Substitutions in a minibinder against a STAS/SEC14 domain-containing protein

The target was a STAS/SEC14 domain-containing protein from Hymenobacteraceae.

Target sequence, possibly a single domain of the protein: MSPSFLDAIALTHRPDLDVLILRWPQPVYSFTTREVYKQVLELAKATNARYWLFDIRSRGRLSKQDVAWLQDSFFPALHGELSHLTHVAYLLSPGHANDPETKASAEQMRTLPWYGKGADFEGFTSETEALHWLKKCQMIEVER

Starting binder sequence: MDQDEIDKFEEIVDKLAKKKGYSEDTIYIMTSIGLAKLIKEYLKKNGVSNEESKRDLDYFKAFFEFVEEKKKKLSSEELSEAKIIIDKAFKEYN

Computed backbone of the complex, before any changes:
């Protein structure tokens, strides 16, 4: 059962696009972050969704503890929870995309041992470009 | 209520519970119990007098309900240990 404090986020699977879409429309306290990611994983398992769009243009920054949890627990576990590499397109506000701390965090995550095995990421400021990238990932994997 | 204060308190509970060897799922519930208590004490001291606090109150109440549901997953021993850990965290936090 989803906690009621998550009603502000929109989480859905678009089977016509084969994309799991998370929209985080406003900043919330960080103690909701882990529950949001748990809900994403549950939906991804139920739908076998490996192509994720995370619209976090309005979310705000994650706490240090949340970033550590994602790096050390959530993403490393994806390898065992889902059968294939998950591709995550992050839709960012221009200010967020240009923030040096955001760039540094993304760079650090790309060096971690699970990167490219359980998940990989790309940042965008255009939803059209994000969806196009996810479609490219799909086409490469399906055409094989 | 300041997100930095929540983050600081969460970090202390996490550290103390990890030292006791609890699973990540159990630590998460213990941390949530502690955060609910921290928020309740904040509201008791400061009240809900401005527009931002009013918007947050519904959010906090929903979080309190979430925590009460999660507490049902802990044994009575784990709940007793959570109280000890959370009391220690408040001493370090203050």
């Amino acid at each position: 059962m989803s906690p009621s404090f998550l009603d502000a986020i929109a989480l859905t699977h678009r089977p016509d696009l084969d994309v799991l879409i998370l929209r985080w429309p406003q900043p919330v306290y960080s103690f909701t972050t882990r529950e949001v990611y748990k809900q994403v994983l549950e939906l991804a398992k139920a739908t076998n969704a490996r192509y994720w769009l995370f619209d976090i243009r309005s979310r705000g920054r994650l706490s240090k503890q949340d970033v550590a949890w994602l790096q050390d627990s959530f993403f490393p576990a994806l390898h065992g929870e889902l059968s294939h590499l998950t591709h995550v397109a992050y839709l960012l506000s221009p200010g967020h995309a240009n923030d040096p701390e955001t760039k540094a965090s993304a760079e650090q995550m790309r060096t971690l041992p699970w990167y490219g095995k359980g998940a990989d990421f790309e940042g965008f400021t255009s939803e059209t470009e994000a969806l196009h990238w996810l479609k490219k990932c799909q086409m490469i994997e399906v055409e094989r | 209520m300041d997100q930095d204060e929540i983050d600081k308190f969460e970090e202390i509970v996490d550290k103390l519970a990890k030292k006791k060897g609890y699973s990540e799922d159990t630590i998460y519930i213990m941390t949530s119990i502690g955060l609910a208590k921290l928020i309740k004490e904040y509201l008791k001291k400061n009240g809900v007098s401005n527009e931002e606090s009013k918007r947050d109150l519904d959010y906090f109440k929903a979080f309190f309900e979430f925590v009460e549901e999660k507490k049902k997953k802990l044994s009575s021993e784990e709940l007793s240990e959570a109280k000890i850990i959370i009391d220690k965290a408040f001493k370090e936090y203050n």

All structures and binding effects described here were computed rather than measured.

The first variant carried Glu11Ser in the binder's first helix, where the glutamate only grazed target Gln65. It was predicted to bind about as well as the starting design. Serine grazed the same residue, suggesting that the longer, charged side chain had contributed little, and the starting design was retained.

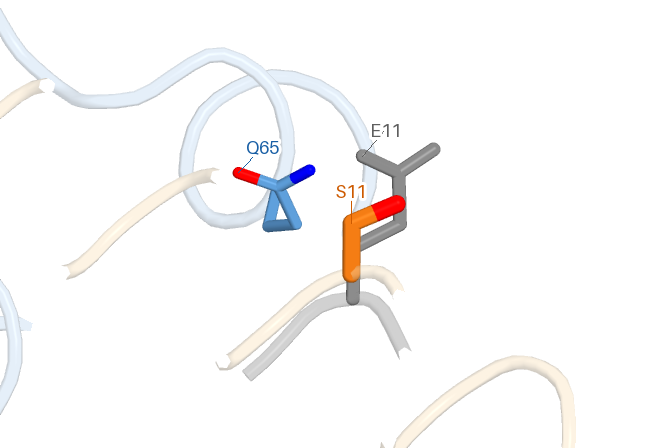
Glu11Ser beside target Gln65, with the old side chain in gray, the new one in orange and the target in blue. The close-ups each come from a single predicted structure, whose polar contacts are dashed; some don't hold up in repeat predictions, and the text doesn't count them.

Phe60Trp + Phe66His altered the third helix, where Phe60 lay against target Tyr29 and Phe31, and Phe66 against target Pro3, Phe5 and Glu35. The pair yielded a binder expected to grip less firmly than the starting design. It could not be placed reliably on the target. Either a bulkier ring at 60 or a more polar one at 66 may have spoiled the fit.

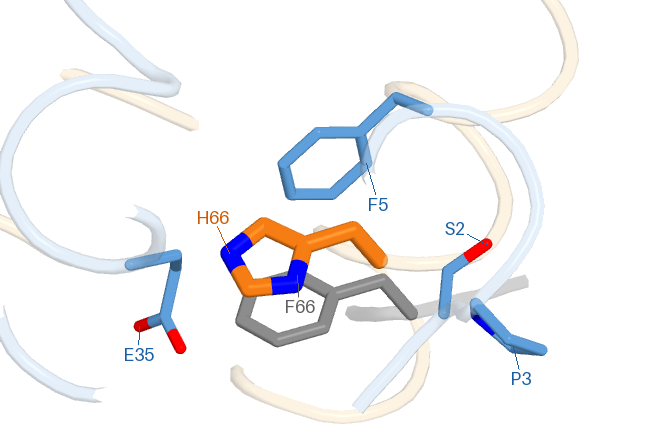
Phe66His with target Ser2, Pro3, Phe5 and Glu35.

Glu10Lys + Glu24Arg + Phe63Trp replaced, respectively, a residue skimming target Ser30 and Gln65, a hydrogen-bond partner of target Ser73 and a ring resting on target Phe31. According to the prediction, this made the binder far worse at holding the target. Its placement was uncertain, and the charge reversals and the enlarged ring were all plausible causes.

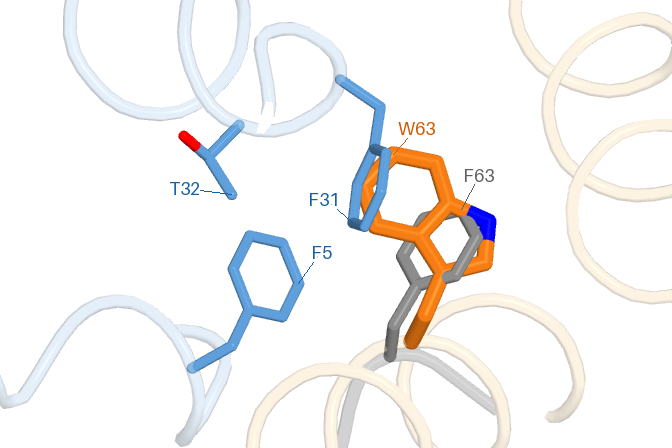
Phe63Trp, overlaid on the earlier design's pose, with target Phe5, Phe31 and Thr32.

Gln3Met + Glu11Arg came next. Binder Gln3 had packed against target Tyr29 and Ser30, hydrogen bonding to the serine's backbone and side chain, while Glu11 had hardly reached target Gln65. The substitutions likely made a looser binder than the starting design, with no dependable bound model. Methionine could not reproduce glutamine's hydrogen bonds, but the charge reversal might equally have been responsible.

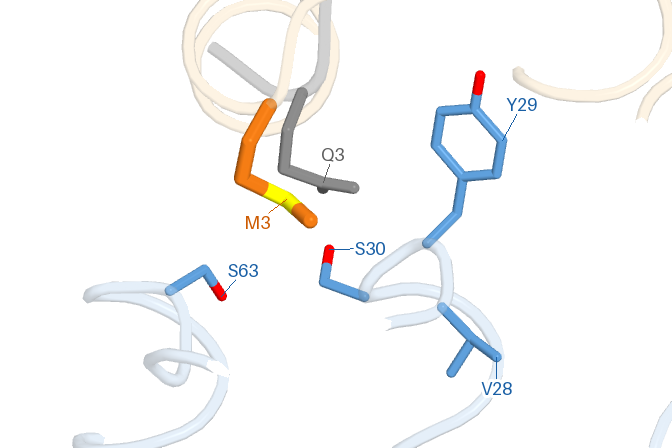
Gln3Met, overlaid on the earlier design's pose, with target Val28, Tyr29, Ser30 and Ser63.

In Tyr28Phe + Ile39Lys + Phe66His, the original tyrosine had leaned on target Arg34 and hydrogen bonded to target Glu35. Binder Ile39 had met target Phe31, and Phe66 had covered target Pro3, Phe5 and Glu35. If these substitutions went ahead, the starting design was predicted to remain the better binder by far. No clear complex emerged. Placing a charge at a hydrophobic contact was probably costly, although the missing hydroxyl and the histidine could also have mattered.

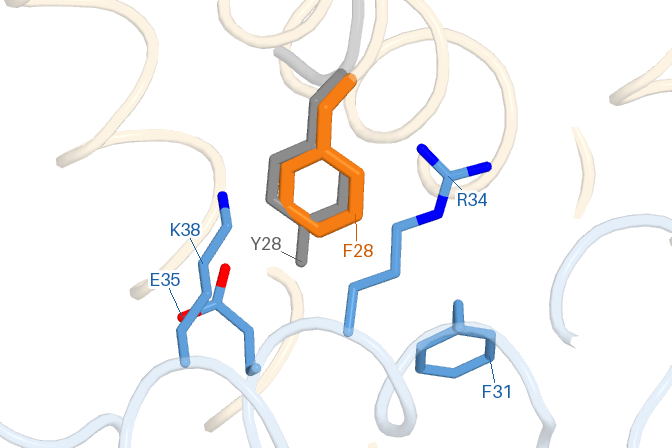
Tyr28Phe, overlaid on the earlier design's pose, with target Phe31, Arg34, Glu35 and Lys38.

Gln3Leu + Tyr28Glu removed the glutamine beside target Tyr29 and Ser30 and the tyrosine spanning target Arg34 and Glu35. This variant was computed to be a weaker binder than the starting design, and its contacts were unresolved. Glutamate might have attracted the arginine, but it offered no ring for packing and risked repelling target Glu35.

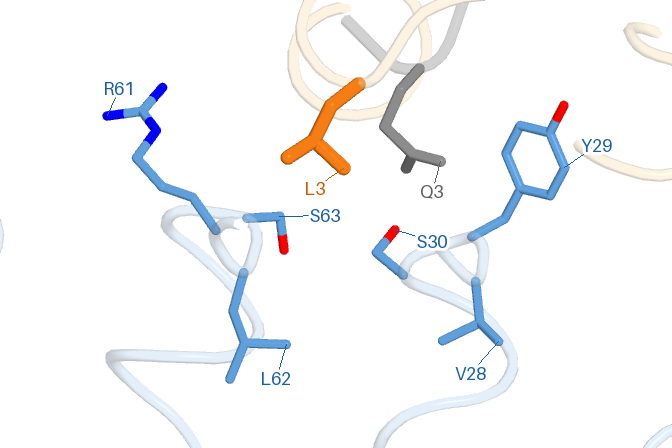
Gln3Leu with target Tyr29, Ser30, Arg61 and their neighbours.

Glu11Tyr + Phe60His changed the marginal contact with target Gln65 and the ring against target Tyr29 and Phe31. It yielded a binder modelled as gripping less firmly than the starting design, in no well-defined position. As with tryptophan earlier, histidine may have matched this aromatic patch less well than phenylalanine, though neither was tested alone.

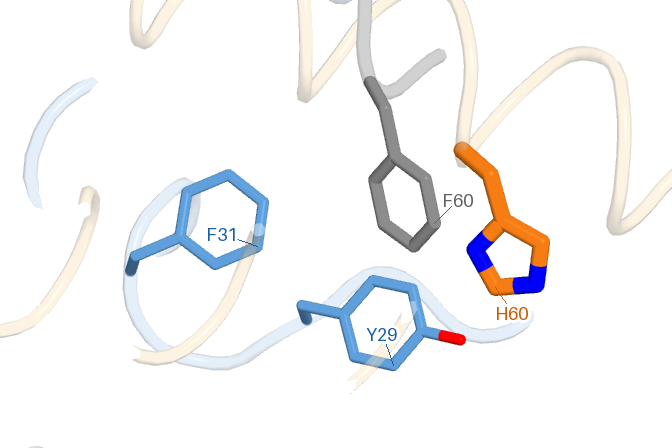
Phe60His with target Tyr29 and Phe31.

Gln3His + Tyr28Lys again replaced the partners of target Tyr29 and Ser30 and of target Arg34 and Glu35. According to the prediction, the binder became far worse at holding the target. No trustworthy arrangement was found. Lysine may have been repelled by target Arg34 while also forfeiting the tyrosine's packing, but its effect was inseparable from that of histidine.

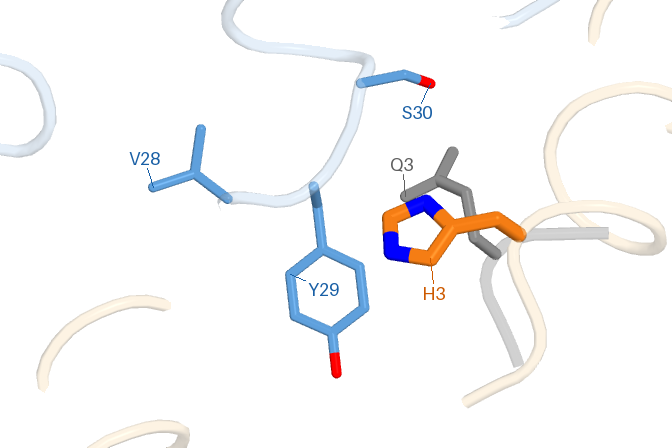
Gln3His, overlaid on the earlier design's pose, with target Val28, Tyr29 and Ser30.

Gln3Thr alone shortened the side chain that hydrogen bonded to target Ser30. It likely made the binder neither tighter nor looser than the starting design, and was not kept. Threonine lay against target Arg61, which gained salt bridges to binder Asp4 and Asp7, and Asp7 also hydrogen bonded to the backbone of target Lys64. These contacts may have compensated for those of the glutamine.

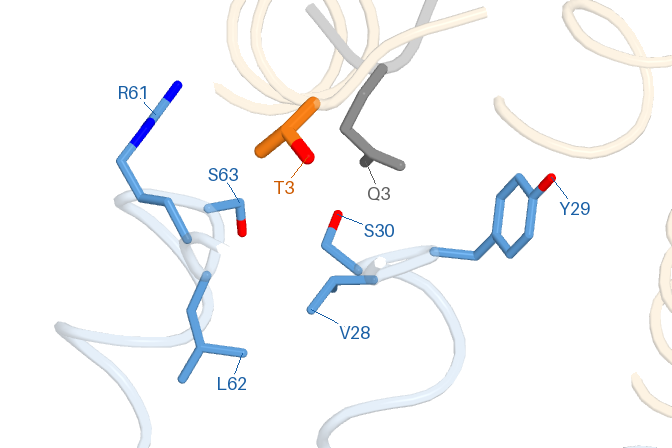
Gln3Thr with target Tyr29, Ser30, Arg61 and their neighbours.

Glu11Asp shortened the acid that brushed target Gln65. With this substitution, the starting design was expected to be roughly matched, so it remained the best design so far. Aspartate had no persistent target contact, again suggesting that position 11 supplied little.

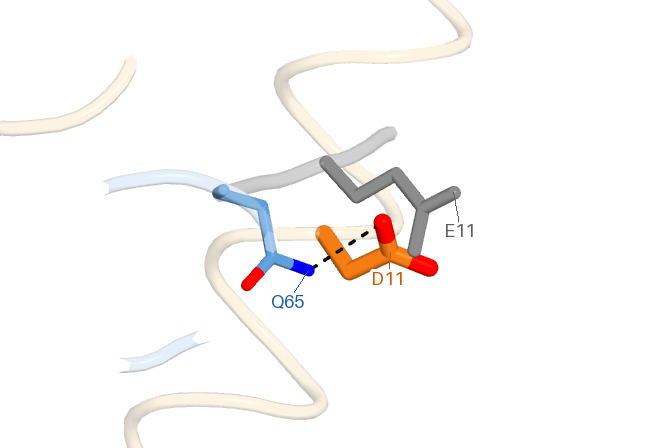
Glu11Asp with target Gln65.

Ala62Gly removed a methyl group in the third helix that pressed against target Ser4 and Phe5. The variant was predicted to be a stronger binder than the starting design and became the best design so far. Glycine scarcely met those residues, and binder Asp56 stopped packing against target Tyr29. These losses did not explain the gain, although the smaller residue may have relieved crowding.

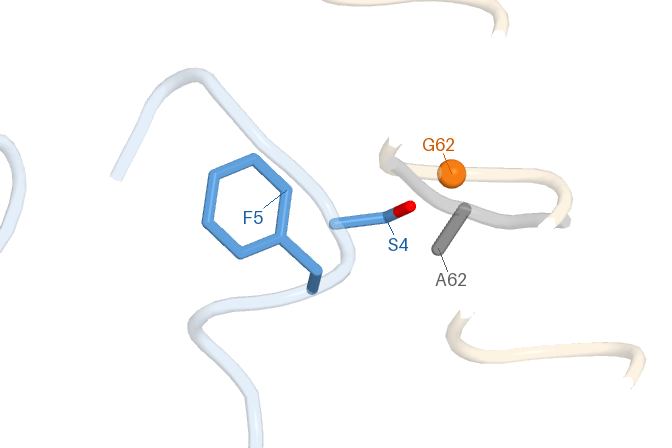
Ala62Gly with target Ser4 and Phe5.

On this new background, Ile6His + Phe60His replaced hydrophobic side chains in the first and third helices that both touched target Tyr29. It yielded a binder predicted to grip far less firmly than the best design so far. The bound geometry was uncertain, but polar imidazoles probably made poor replacements for nonpolar packing around the tyrosine.

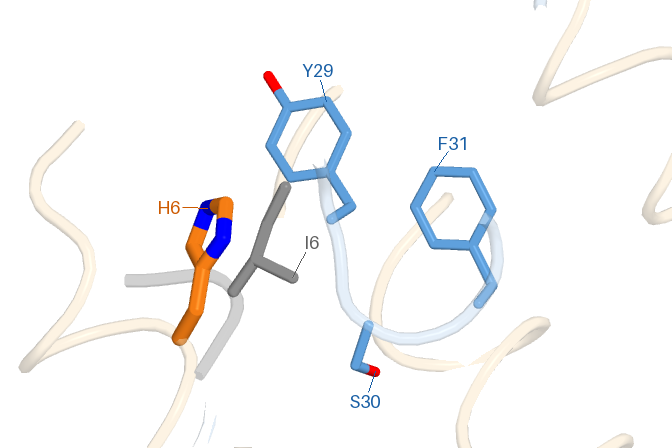
Ile6His with target Tyr29, Ser30 and Phe31.

Glu5Lys + Asp14Ser altered the first helix, where Glu5 had no lasting target contact and Asp14 rested on target Gln65. According to the prediction, the pair made the binder worse at holding the target. Lys5 remained unengaged, Ser14 only brushed Gln65, and binder Gln3 lost its packing and backbone hydrogen bond with target Ser30. The substitutions may therefore have disturbed how the helix sat.

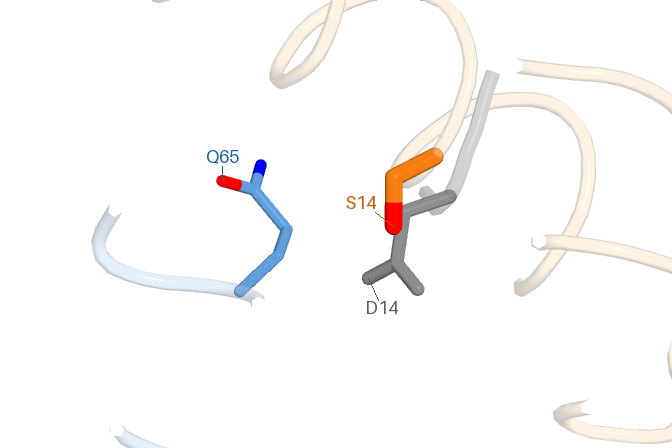
Asp14Ser with target Gln65.

Glu10Gln + Ser49Lys changed a first-helix glutamate, by then hydrogen bonded to target Ser30, and a loop serine without a regular target partner. The pair likely made a tighter binder than the best design so far, and both were carried forward. Gln10 lightly touched target Ser30, Ser63 and Gln65, Lys49 found no stable partner, and binder Tyr59 gained packing against target Ala8. That packing or the reduced negative charge may have helped, but neither substitution could be credited alone.

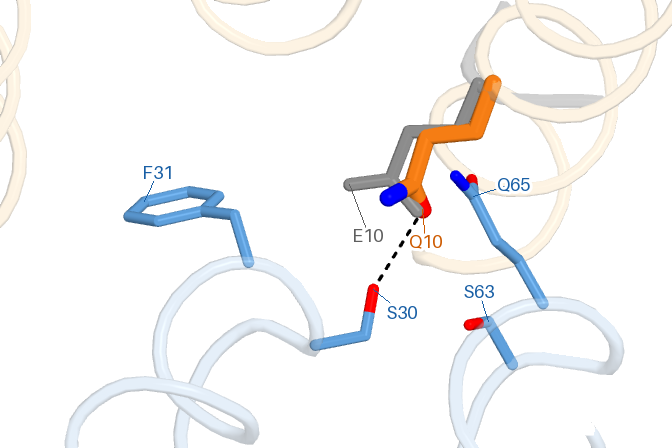
Glu10Gln with target Ser30, Phe31, Ser63 and Gln65.

Met1Phe + Asp14Ser replaced the terminal methionine, which met target Tyr29 through packing and a backbone hydrogen bond, and an aspartate now just grazing target Gln65. If these went ahead, the best design so far was predicted to remain much the better binder. No reliable complex was obtained. The rigid ring may have fitted poorly, although Asp14Ser had also featured in an earlier loss.

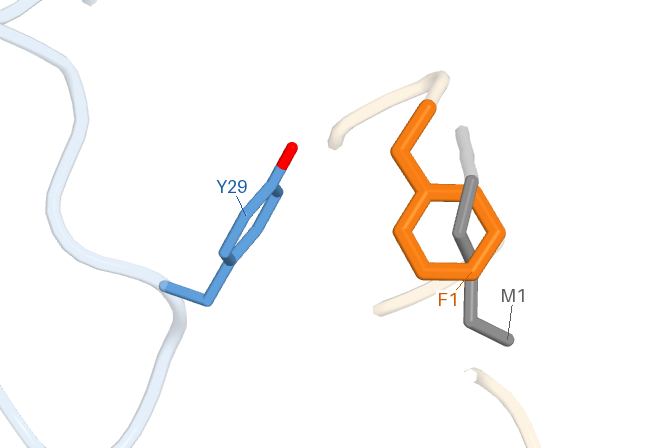
Met1Phe with target Tyr29.

Glu24Asp + Leu35Ile + Asp56Glu made conservative changes in the second and third helices. Binder Glu24 had hydrogen bonded to target Ser73, Leu35 had lain against target Phe31, and Asp56 had both packed against and hydrogen bonded to target Tyr29. The variant was computed to be a far stronger binder than the best design so far, and replaced it. Asp24 formed a salt bridge with target Arg34, while Ile35 and Glu56 preserved their predecessors' contacts. Binder Gln3 gained packing against target Tyr29 but lost its bond to the target Ser30 side chain. The salt bridge was a plausible contributor, though no substitution was isolated.

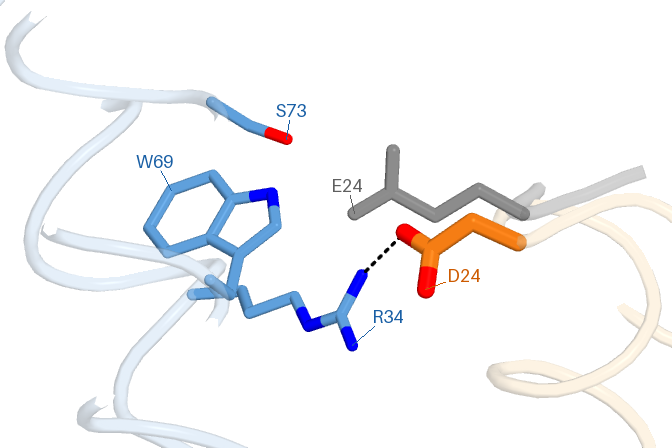
Glu24Asp with target Arg34, Trp69 and Ser73.

Gln10Pro + Ile35Leu + Phe60Asp replaced the glutamine against target Gln65, the isoleucine against target Phe31 and the ring against target Tyr29 and Phe31. It yielded a binder expected to grip far less firmly than the best design so far, with no credible placement. Leucine had been tolerated earlier, so a helix-breaking proline or a carboxylate on the aromatic patch seemed the likelier cause.

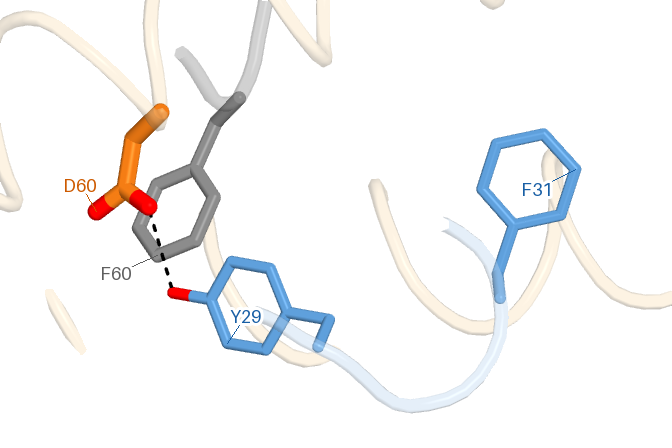
Phe60Asp with target Tyr29 and Phe31.

The best design overall carried Glu10Gln + Glu24Asp + Leu35Ile + Ser49Lys + Asp56Glu + Ala62Gly. It had a confidently modelled interface and was predicted to bind far better than the starting design.

Final binder sequence: MDQDEIDKFQEIVDKLAKKKGYSDDTIYIMTSIGIAKLIKEYLKKNGVKNEESKRELDYFKGFFEFVEEKKKKLSSEELSEAKIIIDKAFKEYN

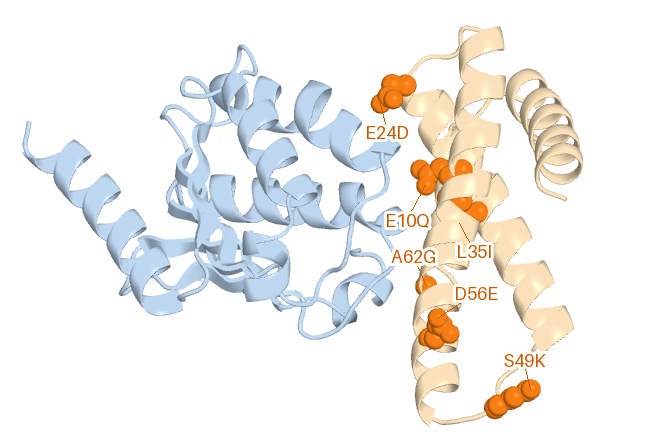
The final complex, with the target in pale blue, the binder in pale orange and side chains differing from the start as orange spheres.

The predictions favored hydrophobic cover for target Phe5, Tyr29 and Phe31, supplied by binder isoleucines at 6, 35 and 39, phenylalanines at 60, 63 and 66, and Tyr59, which also hydrogen bonded to target Thr32. Beside this core, glycine was preferred to alanine at 62, the only gain traced to a single substitution.

Around the core, the favored design paired binder Asp24 with target Arg34, Tyr28 with target Arg34 and Glu35, and Met1 and Glu56 with target Tyr29. Binder Gln10 and Asp14 lay against target Gln65. Position 3 accepted glutamine or threonine, and position 11 tolerated small polar residues. The predictions disfavored combinations that put charged, polar or bulkier side chains in the hydrophobic core, replaced binder Tyr28 or Asp14, or introduced proline into the first helix, although each of these cautions rested on variants with several substitutions.